Side-chain changes in a nanobody designed against a bacterial transcriptional regulator

The target is a bacterial transcriptional regulator of the winged helix-turn-helix class, and the binder is a 125-residue nanobody.

Target sequence: MRAALDITCIYMYLRVQGKFMKLQSLPCYCATVRQVARAVTVLYEELLADSGLHATQYTALQVLDSVPNLTTTELAEAIGIDQTTATRTLALIRKGGLAIDTVGDDRRQRRWVLTAEGQARLRKLRPTWEAAQEAFEKRLGRAQAMALKKASYLAASRLTSS

Starting nanobody sequence: QVQLVESGGGSVQAGGSLRLSCAASGTGSPLDIYGWFRQAPGKEREGVAALNLIPDSTYYADSVKGRFTVSLDNAKNTVYLQMNSLKPEDTALYYCAAGYGFNFRILNPRNYYYWGQGTQVTVSA

Predicted starting complex, target first:
């Protein structure tokens, strides 16, 4: 696992002149989608580097701002991440003072809302996130960026439904 | 960097029709939701109608269903709100807004990053 991640980082971060360390076209659908996911993640993480938030944390803030009172499971389903990742992401956001969990009406599950600080942080970071969106578009072209986003959503929906 | 300019507001008698237009221009990220919001004096801003491009769908507040239609002309980058069977309670300042899509809560103003200046609609009894 770590060796594969190290090789991917070398391909994506290091472009050595005169060597064949370039991104390769791969025959596997899964591997190809992972190449895109890693490349997009690097781009967004670089632009968010000074924010103190990772891309997944930023997405969690966006979702909770739009739909308060989600459970951890509901947030995980909305974003398409596993339960363990959602739990860790929310714990970090809570530790930073950006969200809190409360006991819901059913008293059986914890429900999440942004704090005032979390809402303010999201507004403050909006220009940075928009710069990442624009950087993505500049590299792909606007039409292809939108087409990729639409195809990716439709694929994720079909692959996660029975 | 996206600018939204509304037009088509005015005064009309109850039962009449108006069509609002919202021309989108400028540079920036591709937007995948467009919405119409309204605010009457002394009331909170409320969502009226919205388009989602991913997936392609339209949404309406219960108070306007069957009377209002939202549409997009991709070639002109223009969003329309056709308002039929207007009532005095439709009197408000109408705003065009644009943002990034969430399938849930598309009439929530927090999903919209760019806003127009508004166009007044007045419906007389």
């Amino acid at each position: 696992m770590r060796a594969a991640l190290d090789i991917t980082c070398i391909y994506m971060y290091l472009r050595v002149q005169g060597k064949f360390m370039k991104l390769q076209s791969l025959p596997c659908y899964c591997a190809t989608v992972r190449q895109v996911a890693r490349a997009v993640t690097v781009l967004y993480e670089e632009l968010l580097a000074d924010s103190g938030l990772h891309a997944t944390q930023y997405t969690a803030l966006q979702v909770l701002d739009s739909v308060p009172n989600l459970t951890t499971t509901e947030l995980a389903e909305a974003i398409g991440i596993d339960q363990t990742t959602a739990t860790r992401t929310l714990a970090l956001i809570r530790k930073g003072g950006l969200a809190i969990d409360t006991v819901g009406d059913d008293r059986r599950q914890r429900r999440w809302v942004l704090t005032a600080e979390g809402q303010a942080r999201l507004r403050k970071l909006r220009p940075t996130w928009e710069a990442a969106q624009e950087a993505f578009e500049k590299r792909l072209g606007r039409a292809q960026a939108m087409a990729l986003k639409k195809a990716s959503y439709l694929a994720a929906s079909r692959l996660t439904s029975s | 960097q996206v600018q939204l300019v509304e037009s088509g507001g005015g005064s009309v008698q109850a039962g009449g029709s108006l069509r609002l237009s919202c021309a989108a221009s400028g540079t920036g990220s591709p937007l995948d939701i467009y919405g119409w919001f309204r605010q009457a004096p002394g009331k909170e801003r409320e969502g009226v109608a919205a388009l989602n491009l991913i997936p392609d769908s339209t949404y309406y507040a219960d108070s306007v269903k069957g009377r209002f239609t939202v549409s997009l002309d991709n070639a002109k980058n223009t969003v329309y709100l056709q308002m039929n069977s207007l009532k005095p309670e439709d009197t408000a300042l109408y705003y065009c807004a644009a943002g990034y899509g969430f399938n849930f809560r598309i009439l929530n103003p927090r999903n919209y990053y760019y806003w127009g200046q508004g166009t007044q609609v007045t419906v007389s009894a």

The site is mostly helical. It includes target residues from Gln62 to Pro68, which run from a helix into a loop, and a helical surface between Gln119 and Leu154. Nanobody CDR1 lies near target Gln133 to Lys149, CDR2 near Met146 to Tyr153, and CDR3 mainly near Gln62 to Val67 and Arg126 to Glu130. Numbering is sequential along each chain and follows no antibody scheme.

All structures and effects on binding described here are inferred by computation, not observed in experiments. Every change is in the nanobody, and each mutant is made from and compared with the baseline, the best design up to that point.

G28P, in CDR1, is predicted to leave binding about the same. Gly28 makes a backbone hydrogen bond to target Arg142, whereas proline only grazes that residue. The bond therefore seems dispensable, and the baseline keeps glycine.

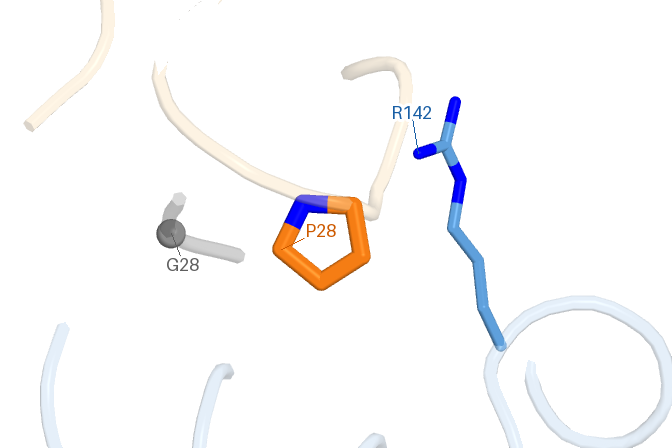
G28P near target Arg142, with the old binder laid onto the new pose; in close-ups the old side chain is gray, the new one orange and target residues blue. These views use one predicted model apiece and draw its polar contacts as dashes; the text goes by what most predictions agree on, which may be fewer bonds.

N103S, in CDR3, also makes no clear difference to predicted binding. The shorter serine hardly reaches target Tyr153, to which Asn103 hydrogen-bonds, and the bond from nanobody Gly28 to target Arg142 disappears too. Neither bond appears decisive. Asn103 stays.

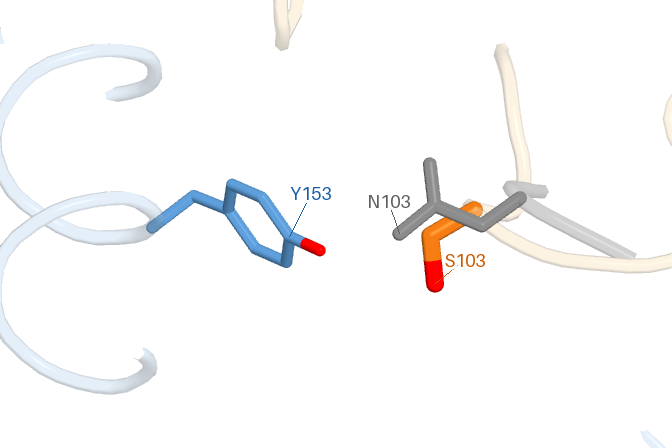
N103S beside target Tyr153.

The CDR3 mutant Y113D is predicted to bind worse and is discarded. Tyr113 hydrogen-bonds to target Gln62 and rests against Arg126 and Trp129. The mutant cannot be placed reliably, so its contacts are unknown, but a small, charged aspartate is probably a poor substitute for a broad ring against these long and aromatic side chains.

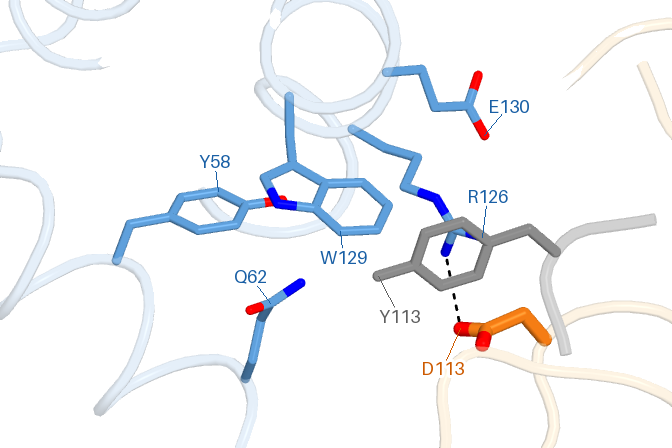
Y113D with target Tyr58, Gln62, Arg126, Trp129 and Glu130.

With L53E, in CDR2, the nanobody is predicted to bind worse. Leu53 only brushes target Lys150, and the mutant has no dependable pose, so the contacts do not explain the result. A charge may be costly here, even with a lysine nearby. Leucine is retained.

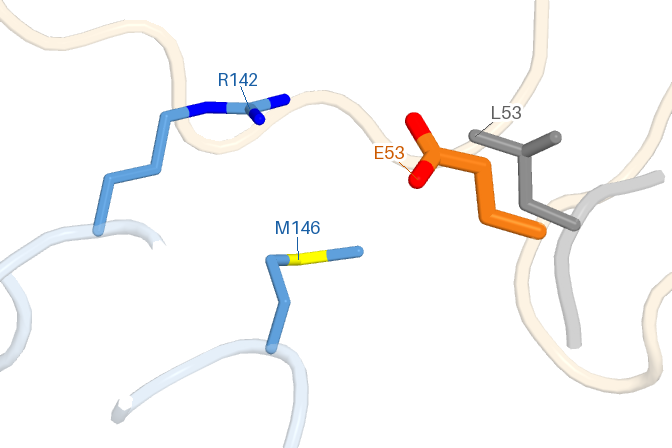
L53E with target Arg142 and Met146.

The combination of T27L, D56H and F102L, one change in each CDR, is predicted to bind worse and is not kept. Thr27 has no consistent target contact, Asp56 forms a salt bridge with target Lys150, and Phe102 lies against target Gln62 and Val63. The mutant's placement is uncertain. Removing the negative charge or the aromatic ring could account for the result, but no change is tested alone.

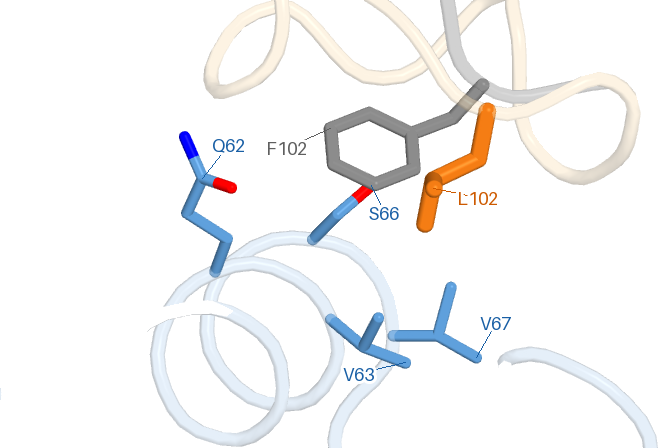
F102L with target Gln62, Val63, Ser66 and Val67.

For S29N, in CDR1, predicted binding is essentially unchanged. Ser29 sits against target Gln133, while asparagine instead makes a backbone hydrogen bond to target Arg142. One modest contact seems to replace another, and serine remains in the baseline.

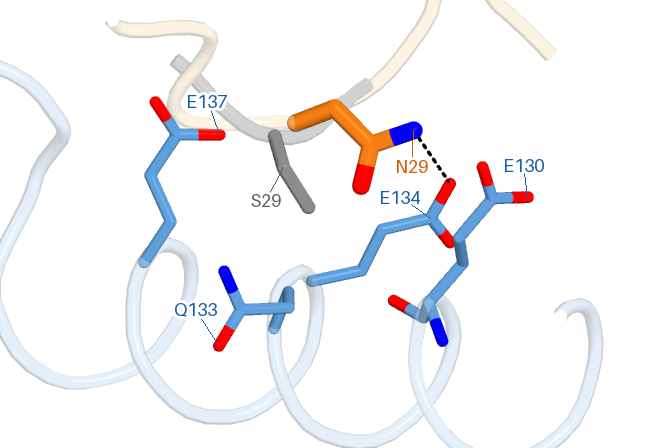
S29N with target Glu130, Gln133, Glu134 and Glu137.

Together, the CDR3 changes N108S, N111R and Y113L give a mutant that is predicted to bind worse. Asn108 hydrogen-bonds to the backbone of target Ser66, and Asn111 bonds to the same residue. Leucine at 113 lacks both the ring that lies on target Arg126 and Trp129 and the ability to make a side-chain bond to Gln62. No reliable pose emerges, and the changes are dropped. The result agrees with Y113D, although either asparagine could also matter.

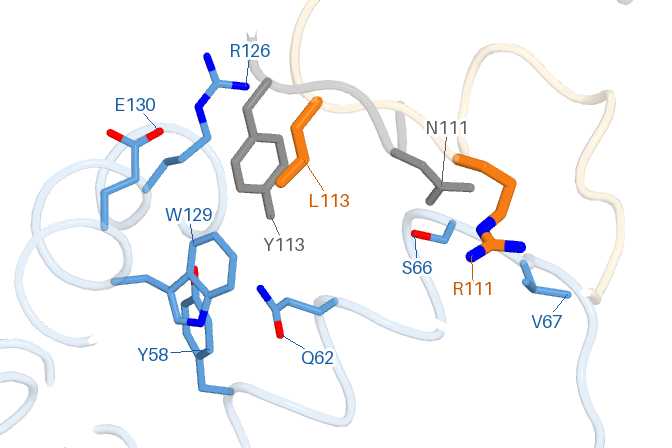
Y113L and N111R with target Tyr58, Gln62, Ser66, Val67, Arg126, Trp129 and Glu130.

The CDR2 mutant I54S is predicted to bind worse, so isoleucine stays. Ile54 nestles among target Met146, Lys149, Lys150 and Tyr153, where the lysines' hydrocarbon stems can form part of a nonpolar surface. Serine is probably too small and polar to cover it, though the mutant's pose is too uncertain to show this.

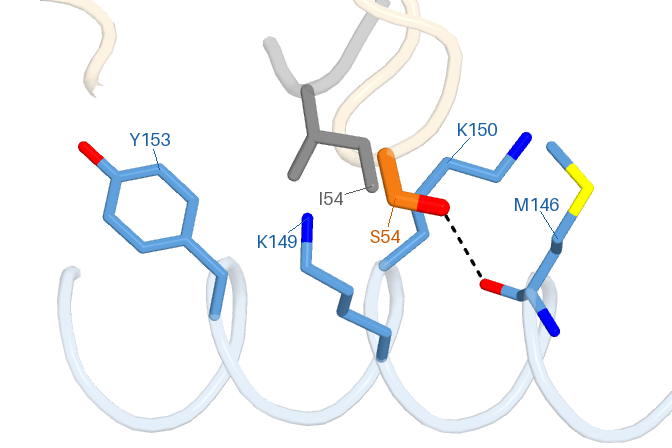
I54S with target Met146, Lys149, Lys150 and Tyr153.

L31P, in CDR1, is predicted to bind better and becomes the baseline. Both leucine and proline make only glancing contact with target Met146, and nanobody Arg110 loses its hydrogen bond to the backbone of target Asp65. The contacts thus do not explain the gain. Proline restricts the backbone and may hold the loop in a suitable shape.

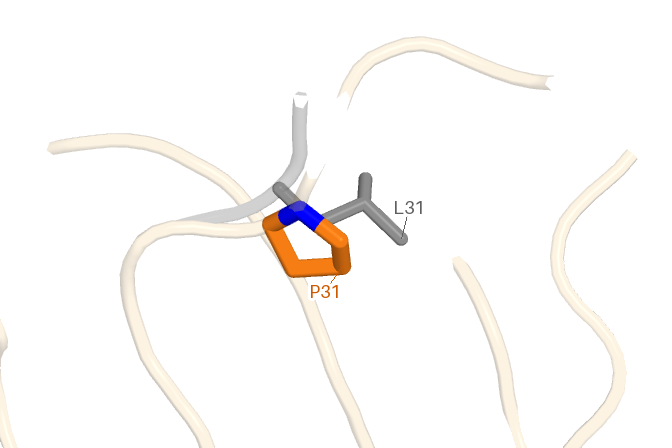
L31P, with no target residue close enough to be drawn.

With P55Y, in CDR2, the nanobody is predicted to bind far worse, and the change is rejected. Pro55 rests on the ring of target Tyr153, whereas the mutant has no trustworthy placement. A bulky aromatic side chain may be hard to accommodate against this part of the helix.

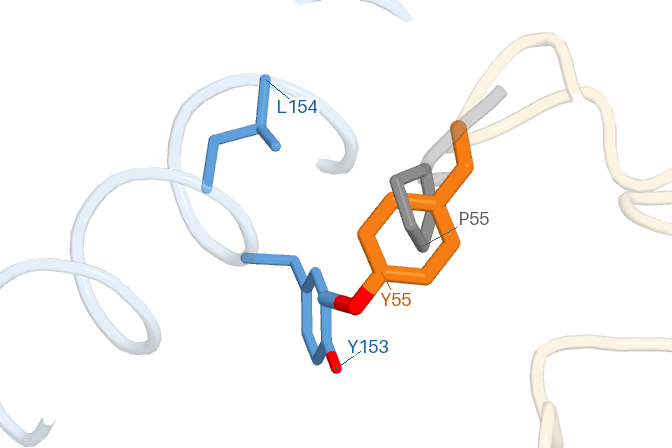
P55Y with target Tyr153 and Leu154.

P55W, at the same position, is predicted to bind worse. Tryptophan keeps proline's contact with target Tyr153 and extends to Leu154 and Ser157. Touching more of the target does not help here, perhaps because the large ring disturbs the seating of the loop. The baseline keeps Pro55.

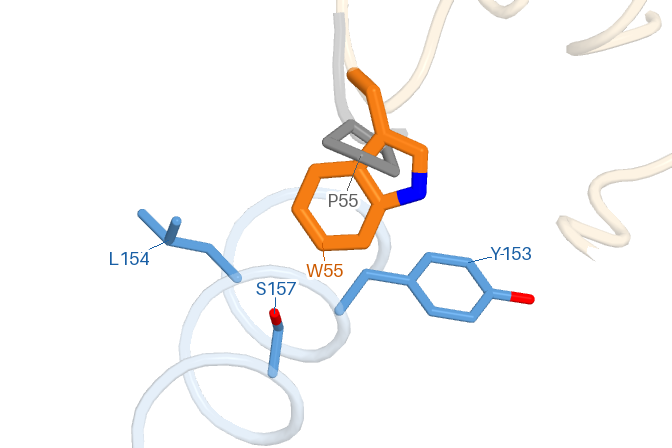
P55W with target Tyr153, Leu154 and Ser157.

The CDR1 mutant P30I is predicted to bind better and is carried forward. In the baseline, Pro30 lies against target Arg142 and Met146. Isoleucine keeps these contacts, also presses against Glu137 and makes a backbone hydrogen bond to it, while nanobody Ser29 regains contact with target Gln133. Unlike proline, isoleucine has a backbone NH to donate, which together with its branched nonpolar side chain may explain the gain.

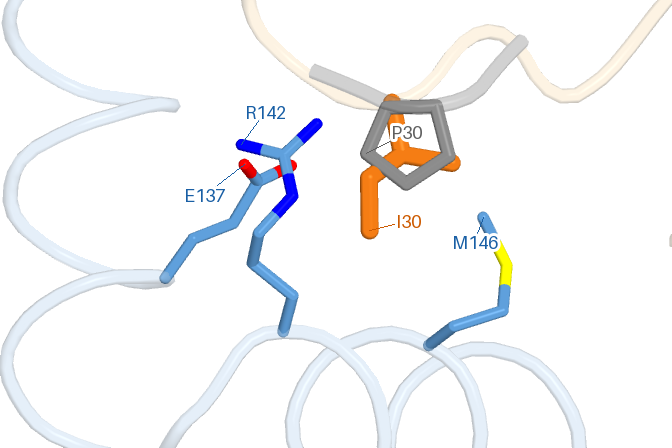
P30I with target Glu137, Arg142 and Met146.

P55L leaves predicted binding roughly where it is and is not adopted. Leucine rests on target Tyr153 as proline does, although nanobody Ile54 loses contact with target Met146. Position 55 apparently does not require proline and tolerates a medium-sized aliphatic side chain.

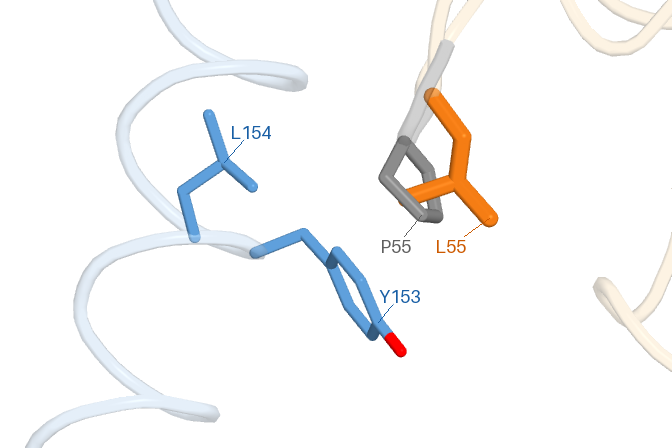
P55L with target Tyr153 and Leu154.

Combining L53Y in CDR2 with N103M and F104L in CDR3 gives a mutant predicted to bind worse. Tyr53 reaches target Met146 but lacks the backbone hydrogen bond to Lys150 that Leu53 makes in this baseline. Met103 gives up asparagine's bond to target Tyr153 and scarcely touches it, and Leu104 only skims target Val67, against which Phe104 sits. Nanobody Ile54 also loses contact with target Met146. With losses in both loops, no single cause stands out, and the baseline is unchanged.

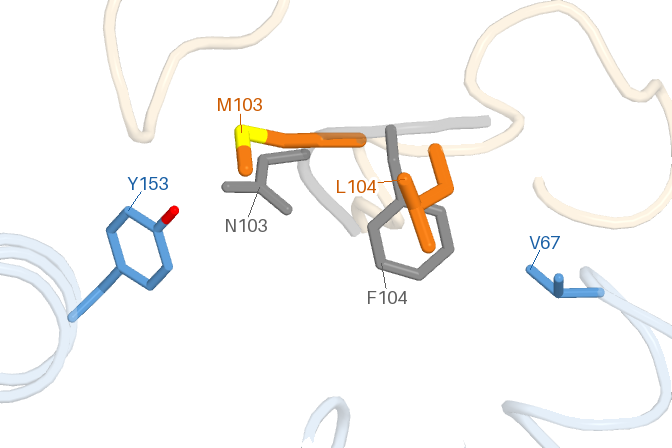
F104L and N103M with target Val67 and Tyr153.

Combining L53Y and P55A in CDR2 with F104L in CDR3 gives a mutant predicted to bind better, and it becomes the baseline. Tyr53 now lies against target Met146 and Lys150 while preserving leucine's backbone bond to Lys150. Ala55 maintains proline's contact with target Tyr153, and Leu104 maintains phenylalanine's with Val67. This mutant differs from the previous one only in having Ala55 and retaining Asn103. Alanine may let CDR2 settle so that the tyrosine fits, or methionine at 103 may be harmful, but the comparison cannot separate these effects.

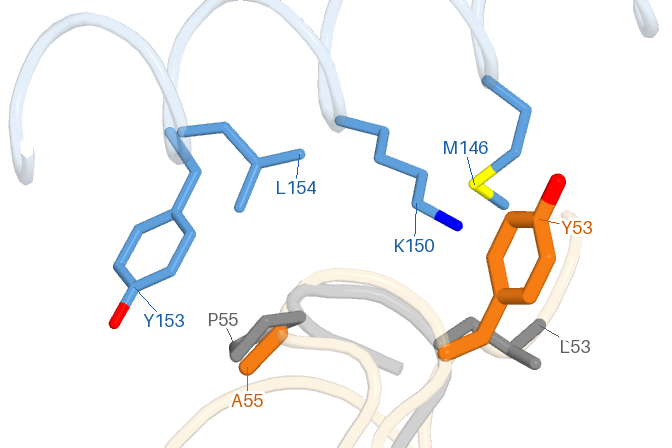
L53Y and P55A with target Met146, Lys150, Tyr153 and Leu154.

A55W is predicted to bind far worse, so alanine stays. Tryptophan adds target Ser157 to alanine's contact with Tyr153, and nanobody Arg110 regains its bond to the backbone of target Asp65. These added contacts do not explain the loss, but the result matches P55Y and P55W in suggesting that large aromatic rings fit poorly here.

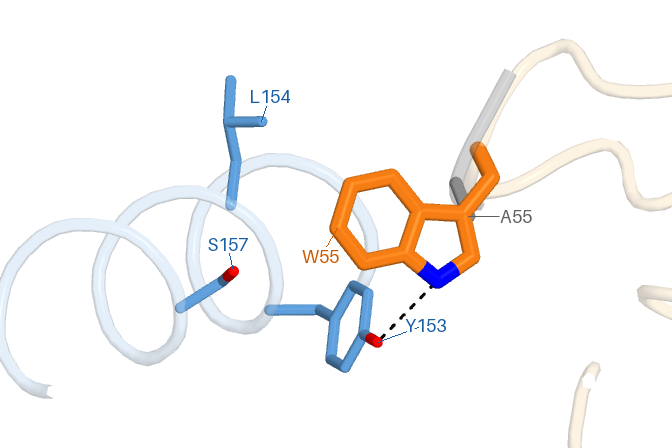
A55W with target Tyr153, Leu154 and Ser157.

The best design overall carries P30I, L31P, L53Y, P55A and F104L. It is predicted to bind far better than the starting nanobody, and its interface is modelled with confidence.

Final nanobody sequence: QVQLVESGGGSVQAGGSLRLSCAASGTGSIPDIYGWFRQAPGKEREGVAALNYIADSTYYADSVKGRFTVSLDNAKNTVYLQMNSLKPEDTALYYCAAGYGFNLRILNPRNYYYWGQGTQVTVSA

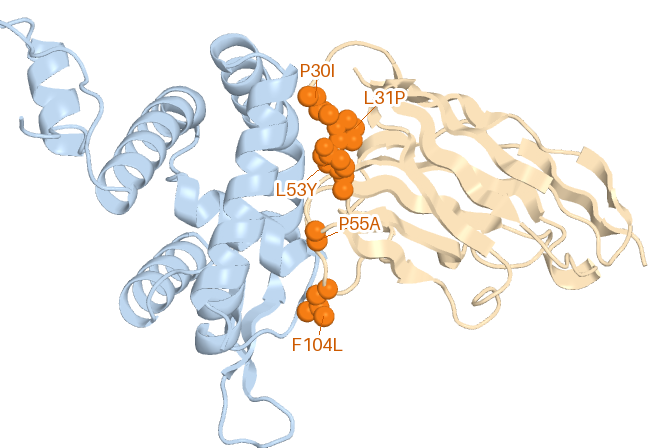
The whole final complex, with the target pale blue, the nanobody pale orange and side chains that differ from the start as orange spheres.

For this target, the predictions favor nonpolar cover of the surface from Met146 to Tyr153, supplied by nanobody Ile54 and, in combination, Tyr53 and Ala55. In CDR1 they favor isoleucine at 30, against target Glu137, Arg142 and Met146, followed by proline at 31. In CDR3 they favor keeping the ring of Tyr113 against target Arg126 and Trp129. Nanobody Tyr100, Phe102 and Leu104 add nonpolar contacts with target Trp129, Val63 and Val67, respectively.

The final model also has salt bridges from nanobody Asp32, Asp56 and Arg110 to target Lys149, Lys150 and Asp65, respectively, and hydrogen bonds from nanobody Asn108 and Asn111 to target Ser66. None of these is tested alone, and Arg110 sits near the like charge of target Arg123. Nanobody positions 28, 29 and 103 tolerate the single changes tried. The predictions argue against large aromatics at 55, serine at 54, glutamate at 53 and aspartate at 113.